The target is the putative phosphinothricin acetyltransferase YwnH.

Target sequence: MNYEIREMLPQDETKVLEIFKQGIDSGIATFDTELPSSEAWNSSFLNDCRWVLENENNEVVGWCALKPVSKRDCFKGVAEVSIYFDTNYLGKGLGSVLLKKLILDSENHRFWTLQSNIFPENEASIKFHQKNGFRIVGKRDKIGQLHGEWKDLIMMERRSPNIF

Starting nanobody, numbered sequentially along the chain: QVQLVESGGGLVQAGGSLRLSCAASRYTSINYLMAWFRRAPGKEREFVAAIAWRTGATYYADSVKGRFTISRDHAKNTVSLQMNSLRPEDTAVYYCAIVNGAVNTGVGEEDYYWGQGTRVTVSA

A model of the two together, with the target as the first chain:
């Protein structure tokens, strides 16, 4: 099966949110417990570096986007990765294709550091990021709550070698 | 070592039913998906169904929606797949997996924990 990466378009928002809901409902992907409105989603993610992956039938099966890490100007080149795939595509290894595109595009937009925050039990997610040049920065003990349970968080990041 | 043991496979006539079971041992997290995949002769392994262990959220491949039901039993530490209205194209080896990469990352199957599989044959 052939896949194509393209820029996310406004008409993709329905499918983007459907895929995001799958991750939210799983309880293993995000601290989010409710699906945001289209407006809330759009305001949370940077307008740059929004990509989708399509299957052969031009159906969106995955997406990625960036969130700012801080409002401070000294950190304007630091962003957090969000990358999500439709559950029907579990195990196909499509994340690397989309993440590599995101990394390249982020550098073109002068993002010098990408971060990912991952629940420690998501070992495959951690390995996936390591394979794509992220390193573990550290473990944050019981930093937040999800459904009443304290959650540790592994912080990972990739410093671009190309931006100085 | 994480171990996954599948059971319940067998031979069944088209239109019939089977119930598969998967027991996980030595895996202490509650934040994972337990999933069923299948591999038909000459084909790649494909997703069938998954359940989030903690939340109970369920996910189904389009080809099995309405016919298969995934469920969990916390007391027995098992996940079951009830397969109804079986068709010859459902013939495959069915594998249980722990999906411990977030559903949202698109990780490859090589990073999951896998059982050895149980064979299901659906005769015409």
């Amino acid at each position: 099966m052939n896949y194509e990466i393209r820029e996310m378009l406004p008409q993709d928002e329905t499918k983007v949110l459907e895929i995001f809901k799958q991750g939210i409902d799983s309880g293993i992907a995000t601290f989010d417990t409710e699906l945001p409105s289209s407006e809330a989603w759009n305001s949370s993610f940077l307008n740059d570096c929004r990509w989708v992956l399509e299957n052969e039938n031009n159906e969106v099966v995955g997406w990625c986007a960036l969130k700012p890490v801080s409002k401070r100007d000294c950190f304007k080149g630091v962003a957090e990765v969000s990358i999500y795939f439709d559950t029907n595509y579990l195990g196909k290894g499509l994340g690397s294709v989309l993440l590599k595109k995101l990394i390249l595009d982020s550098e073109n937009h002068r993002f010098w550091t990408l971060q990912s925050n991952i629940f420690p039990e998501n070992e495959a997610s951690i390995k996936f990021h390591q394979k794509n040049g992220f390193r573990i920065v550290g473990k944050r003990d019981k930093i937040g709550q999800l459904h009443g349970e304290w959650k540790d968080l592994i912080m990972m990041e990739r410093r671009s070698p190309n931006i100085f | 070592q994480v171990q996954l043991v599948e059971s319940g496979g067998g031979l069944v006539q088209a239109g019939g039913s089977l119930r598969l079971s998967c027991a996980a041992s030595r895996y202490t997290s509650i934040n994972y998906l337990m999933a069923w995949f299948r591999r038909a002769p000459g084909k790649e392994r494909e997703f069938v169904a998954a359940i989030a262990w903690r939340t109970g959220a369920t996910y189904y491949a389009d080809s099995v929606k309405g016919r298969f039901t995934i469920s969990r039993d916390h007391a027995k530490n098992t996940v079951s797949l009830q397969m109804n209205s079986l068709r010859p194209e459902d013939t495959a080896v069915y594998y249980c997996a722990i999906v411990n990469g977030a559903v949202n990352t698109g990780v490859g199957e090589e990073d999951y924990y896998w059982g050895q599989g149980t064979r299901v044959t659906v005769s015409a």

All structures and binding changes described here are computational predictions, not laboratory measurements.

The first variant combines T55S in CDR2 with D111A in CDR3. The binder's Thr55 hydrogen-bonds to the backbone of target Asp25, while its Asp111 rests against target Ala124 and forms a salt bridge with Lys131. The pair is predicted to diminish binding. Ser55 keeps its bond and adds one to the backbone of target Ser26, but Ala111 has no stable contact and the binder shifts position. Losing the charge pair is a plausible cause.

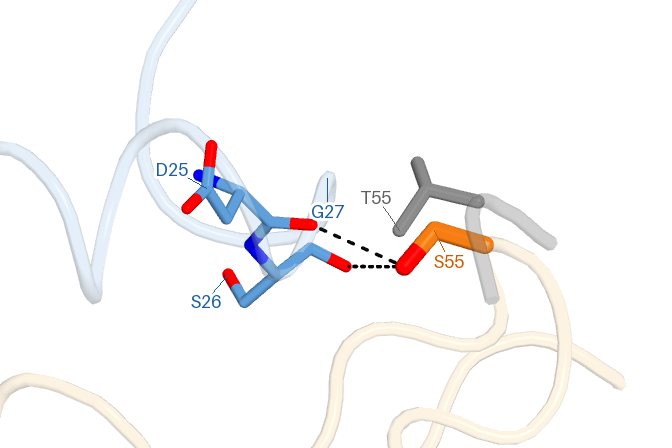
T55S beside target Asp25, Ser26 and Gly27, with the old side chain in gray, the new one in orange and target residues in blue. Here and below, any dashes link polar atoms that lie close in one sampled model; some don't hold up in repeat predictions, and the text doesn't count them.

Next, N31K and A102T are made in the starting design. Asn31 in CDR1 hydrogen-bonds to target Glu121, and Ala102 in CDR3 sits against target Ala29. This variant is expected to be a far weaker binder. It cannot be placed reliably on the target, so there are no contacts to explain the result.

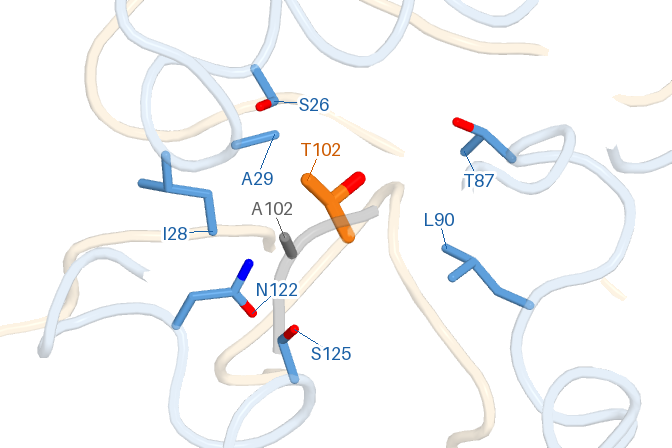
A102T among target residues including Ile28, Ala29, Asn122 and Ser125.

V103F enlarges a CDR3 valine that touches target Thr87 and Leu90. The mutation is predicted to boost binding and joins the running best. Phe103 reaches target Gln22, Gly23 and Ser26 as well as Thr87, and its backbone bonds to that of Phe85. The ring probably fills space that valine leaves empty, helped by the lack of a side chain on target Gly23.

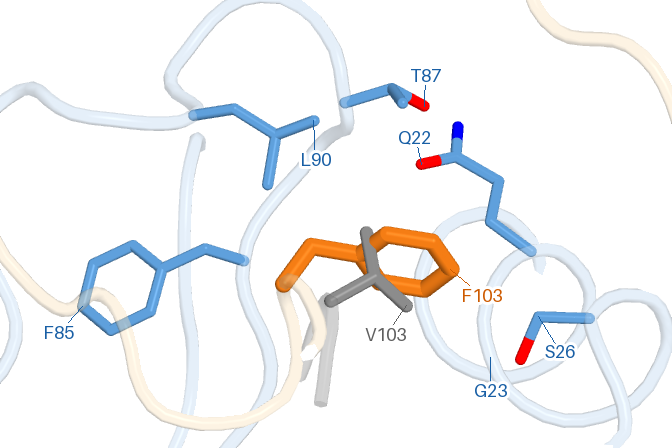
V103F with target Gln22, Gly23, Ser26, Phe85, Thr87 and Leu90.

Y59H is then paired with the reversal F103V. Tyr59 in CDR2 hydrogen-bonds to the backbones of target Gln22 and Ser26, and both it and Phe103 lie against those residues and Thr87. The modelled interface deteriorates sharply. His59 still touches target Gln22 and Thr87 but makes neither bond, and Val103 contacts only target Leu90. Both replacements seem too short for this shared patch, though this variant cannot separate their effects.

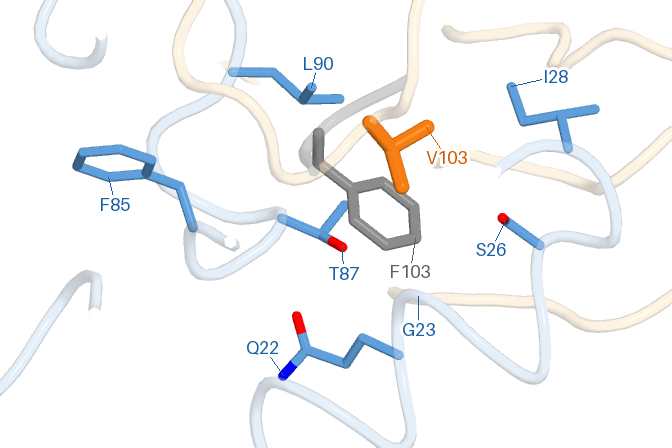
F103V with target residues including Gln22, Ser26, Thr87 and Leu90.

G108I and E109D alter neighbors in CDR3. Gly108 grazes target Gly91, Lys92 and Gly93, and Glu109 makes a backbone hydrogen bond with target Gly91. The result is a much poorer predicted binder. Ile108 only brushes target Lys131, Asp109 loses the backbone bond, and the binder's Asn100 loses its bonds to target Glu123 and Ala124. A branched residue in place of flexible glycine may distort the loop, and the shorter acid may contribute.

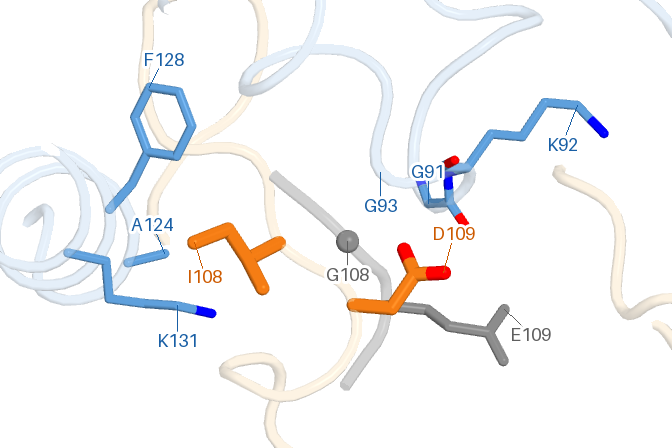
G108I and E109D near target Gly91, Lys92, Gly93 and Lys131.

N100Y replaces a CDR3 asparagine that bonds backbone to backbone with target Glu123 and Ala124 and makes a further hydrogen bond to Glu123. This variant is predicted to bind worse. Tyr100 leans on target Glu121 and Asn122 instead, and the binder's Asp111 loses a salt bridge to target Lys127. The new ring contacts apparently do not make up for the hydrogen bonds at the start of this target helix.

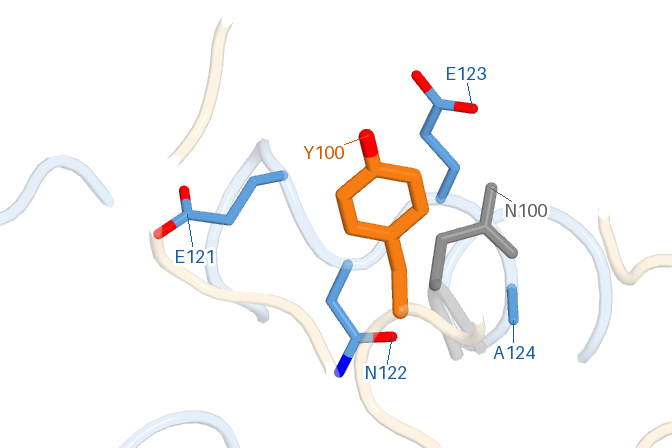
N100Y beside target Glu121, Asn122, Glu123 and Ala124.

N31A and R54Q change two residues that face acidic side chains: Asn31 hydrogen-bonds to target Glu121, and Arg54 in CDR2 forms a salt bridge with target Glu149. Together they are predicted to diminish binding. Ala31 touches target Ile28 and Glu121 without a hydrogen bond, Gln54 hardly reaches Glu149, and the binder's Asn100 loses its backbone bonds to the target. Depriving the glutamates of polar partners is the likely cost.

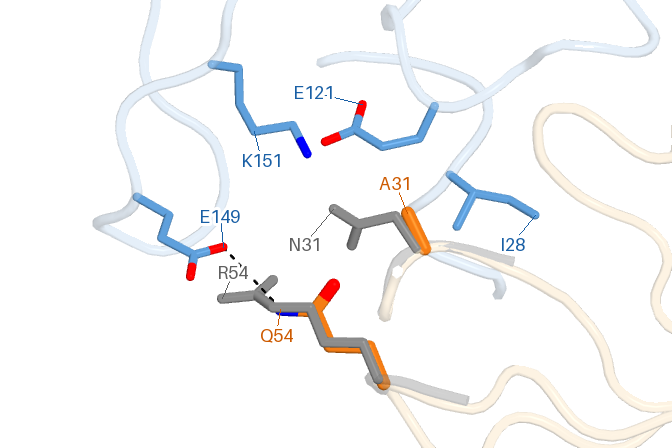
N31A and R54Q with target Ile28, Glu121, Glu149 and Lys151.

With N100H, a smaller ring replaces the asparagine bonded to target Glu123 and Ala124. The variant is expected to be a weaker binder. His100 merely skims the target from Glu121 to Ala124, while the binder's Asp111 and Tyr113 lose their links to target Lys131 and Glu123, respectively. As with tyrosine, the ring may keep the loop's backbone from settling against the helix.

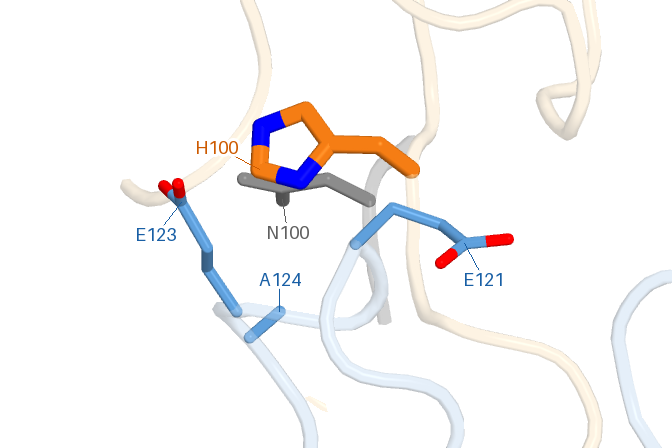
N100H beside target Glu121, Glu123 and Ala124.

Y32V and G108W mutate two lightly engaged residues, Tyr32 in CDR1 near target Ile28 and Gly108 near the target's Gly91 to Gly93 loop. The pair is predicted to bind far worse. Val32 stays marginal and Trp108 presses on target Lys92 and Gly93, but the binder's Gly106 loses its backbone bond to target Leu94. Its Leu33 also leaves target Ile28, and its Asn100 loses a bond to Glu123. Bulk at position 108 may disturb CDR3, although that change is not isolated.

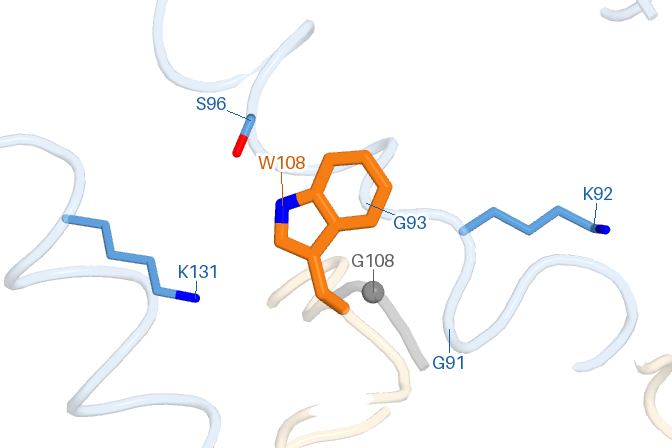
G108W with target Gly91, Lys92, Gly93, Ser96 and Lys131.

V99L and T105M both fall in CDR3. Val99 has no consistent target contact, whereas Thr105 hydrogen-bonds to target Ser125 and lies against it and Phe128. The modelled interface improves, and both mutations are carried forward. Met105 gives up the hydrogen bond but still touches both residues, and Leu99 just reaches target Leu90. A flexible, nonpolar methionine may fit better beside the aromatic ring, though leucine could also help by supporting the loop.

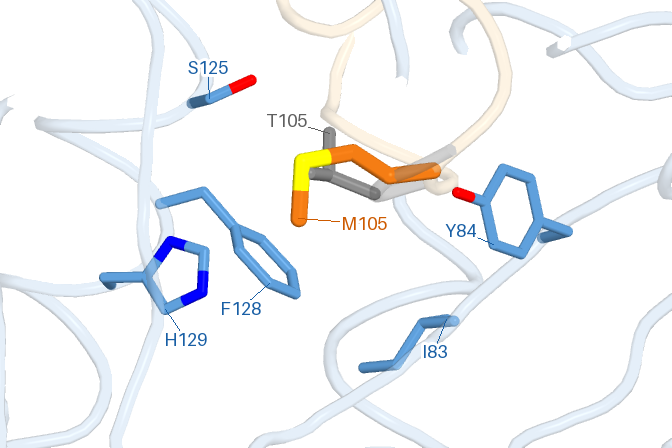
T105M among target Ile83, Tyr84, Ser125, Phe128 and His129.

N31Y replaces the asparagine that now touches target Ile28 and hydrogen-bonds to Glu121. Predicted binding is essentially unchanged, so the running best keeps Asn31. Tyr31 contacts target Ile28, Glu121 and Lys151 and hydrogen-bonds to Glu149. Exchanging one glutamate partner for another seems to be an even trade.

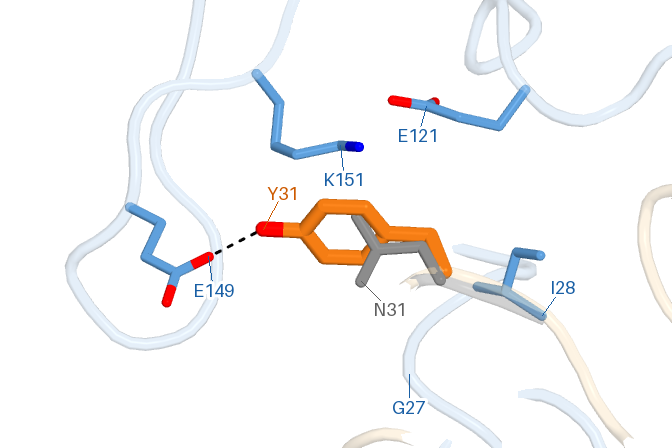
N31Y with target Gly27, Ile28, Glu121, Glu149 and Lys151.

The next variant combines N31Y with M34A, also in CDR1. Asn31 sits against target Ile28 and Glu121, while Met34 makes no lasting contact with the target. This is a better predicted binder and becomes the running best. Tyr31 touches the same target residues, and Ala34 stays out of the interface. In CDR3, Leu99, Asn100 and Ala102 gain contacts with target Ala124, Glu123 and Ile28, respectively, while some others disappear. Since N31Y alone is neutral, M34A probably acts indirectly on loop position, perhaps in concert with the tyrosine.

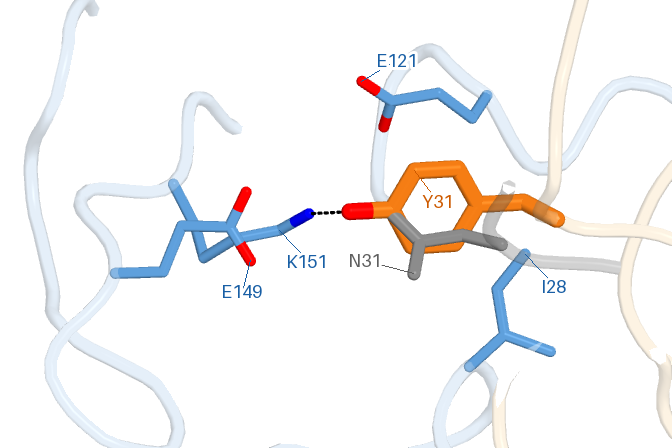
N31Y with target Ile28, Glu121, Glu149 and Lys151.

Y31N and E109D follow. Tyr31 rests on target Ile28 and Glu121, and Glu109 touches target Gly91 and bonds to its backbone. The combination is predicted to diminish binding greatly. Asn31 regains its bond to Glu121 and Asp109 keeps the Gly91 contacts, so the mutated sites offer little explanation. Elsewhere, the binder's Ala102 leaves target Ile28 and Ala29, and its Asn104 loses a bond to target Ile83. E109D has now accompanied two large losses, which makes it suspect without proving it responsible.

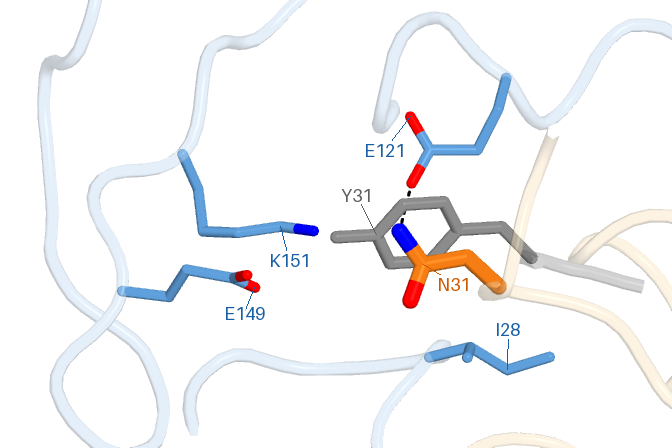
Y31N with target Ile28, Glu121, Glu149 and Lys151.

N104S and D111L change two polar CDR3 residues. Asn104 hydrogen-bonds to the backbone of target Ile83, lies along Tyr84 and pairs its own backbone with Phe85, while Asp111 forms the salt bridge to target Lys131. The modelled interface deteriorates. Ser104 retains the Tyr84 and Phe85 contacts but not the Ile83 bond, and Leu111 settles against target Lys127 and Phe128. Added nonpolar contact seems unable to offset the lost polar interactions.

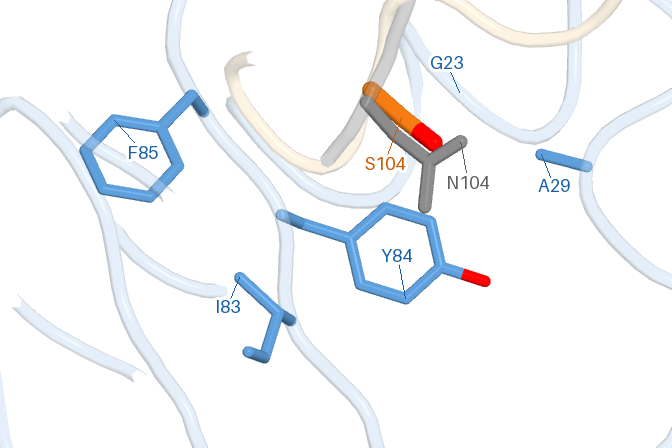
N104S with target Gly23, Ala29, Ile83, Tyr84 and Phe85.

A57G removes a CDR2 methyl group from a residue that touches target Asp25. The variant is predicted to bind worse. Gly57 makes no stable contact, and the binder's Met105 loses touch with target His129. Even this small side chain appears useful, whether by filling space or by keeping the backbone less flexible than glycine does.

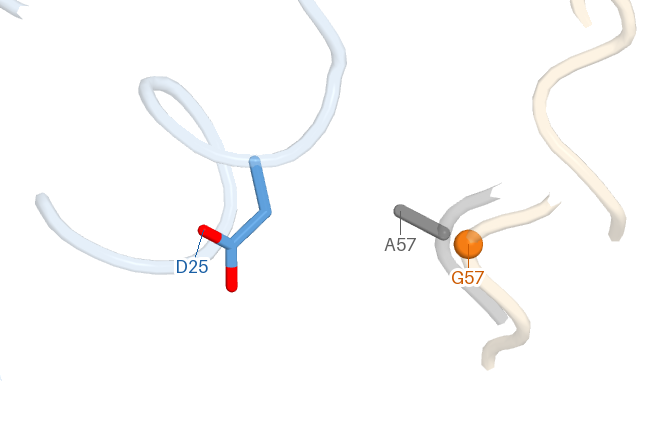
A57G beside target Asp25.

F103V is now made alone, at a point where Phe103 contacts target Gln22, Thr87 and Leu90. It is expected to give a much weaker binder. Val103 keeps only the Leu90 contact, the binder's Asn104 loses its bond to target Ile83, and its Met105 parts from target His129. This mirrors the earlier V103F result and suggests that the ring both fills its own site and helps seat its neighbors.

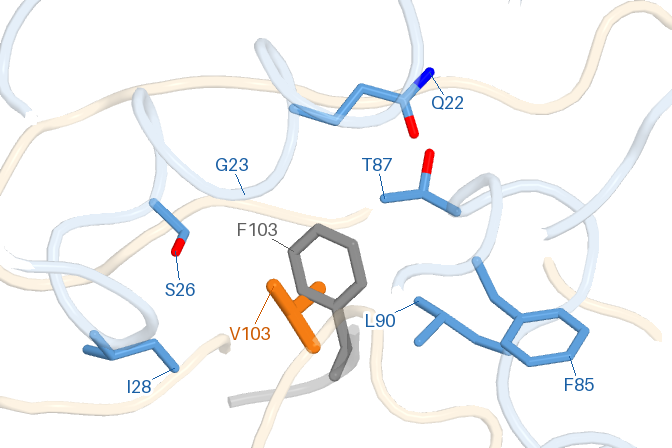
F103V among target residues including Gln22, Phe85, Thr87 and Leu90.

L33M and N100K come next. Leu33 in CDR1 grazes target Leu90, and Asn100 touches target Glu123 and makes backbone bonds with it and Ala124. Predicted binding stays about the same, and neither mutation is kept. Met33 only brushes target Ser26, while Lys100 preserves the asparagine's contacts. Set beside the tyrosine and histidine variants, this suggests that the backbone bonds at position 100 matter more than having asparagine there.

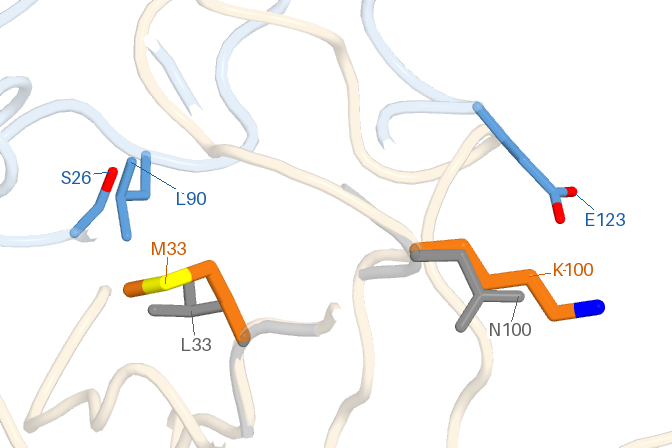
L33M and N100K with target Ser26, Leu90 and Glu123.

Y59Q replaces the tyrosine that hydrogen-bonds to the backbones of target Gln22 and Ser26 and lies against Gln22 and Thr87. The result is a far poorer predicted binder. Like histidine before it, Gln59 still touches Gln22 and Thr87 but forms neither bond. Tyrosine's rigid ring probably holds its hydroxyl at a distance that the shorter side chains cannot match.

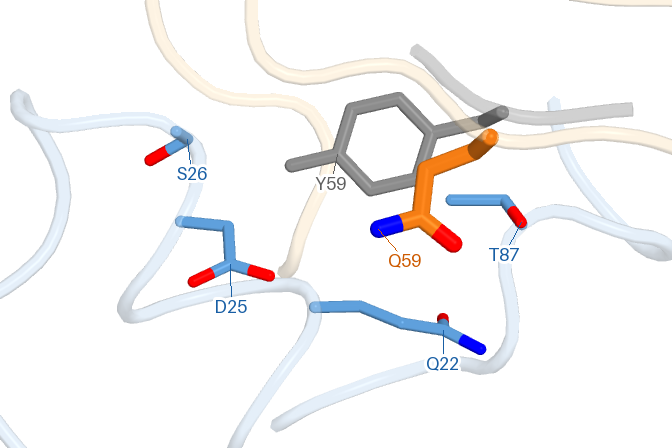
Y59Q with target Gln22, Asp25, Ser26 and Thr87.

The best design overall carries N31Y, M34A, V99L, V103F and T105M. It is predicted to bind far better than the starting nanobody, and its interface is modelled with confidence.

Final sequence: QVQLVESGGGLVQAGGSLRLSCAASRYTSIYYLAAWFRRAPGKEREFVAAIAWRTGATYYADSVKGRFTISRDHAKNTVSLQMNSLRPEDTAVYYCAILNGAFNMGVGEEDYYWGQGTRVTVSA

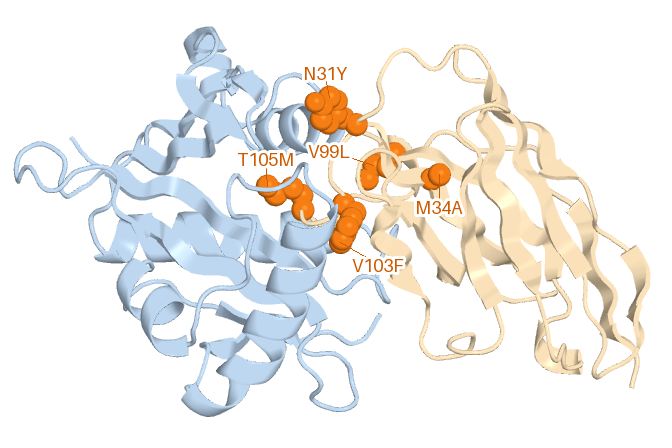
The final complex, with the target in pale blue, the binder in pale orange and the side chains that differ from the start as orange spheres.

Against YwnH, the predictions most clearly favor two aromatic binder residues at the target's Gln22 and Thr87 patch: Phe103 for its bulk and Tyr59 for its hydrogen bonds to the target backbone. Nearby, alanine is preferred to glycine at binder position 57. They also favor a CDR3 whose backbone bonds to target Phe85, the stretch from Gly91 to Gly95, and Glu123 and Ala124. At binder position 100, asparagine or lysine allows this, while tyrosine and histidine do not.

Paired mutations give more tentative support to nonpolar Leu99 and Met105 by the target helix bearing Ala124 and Phe128, to Asn104 reaching target Ile83, and to a small Ala34 alongside Tyr31. The same holds for the salt bridges from binder Arg54 to target Glu149 and from binder Asp111 to target Lys131. The predictions argue against shrinking the binder's Tyr59 or Phe103 and, less certainly, against adding bulk at Gly108, shortening Glu109 or combining N31K with A102T.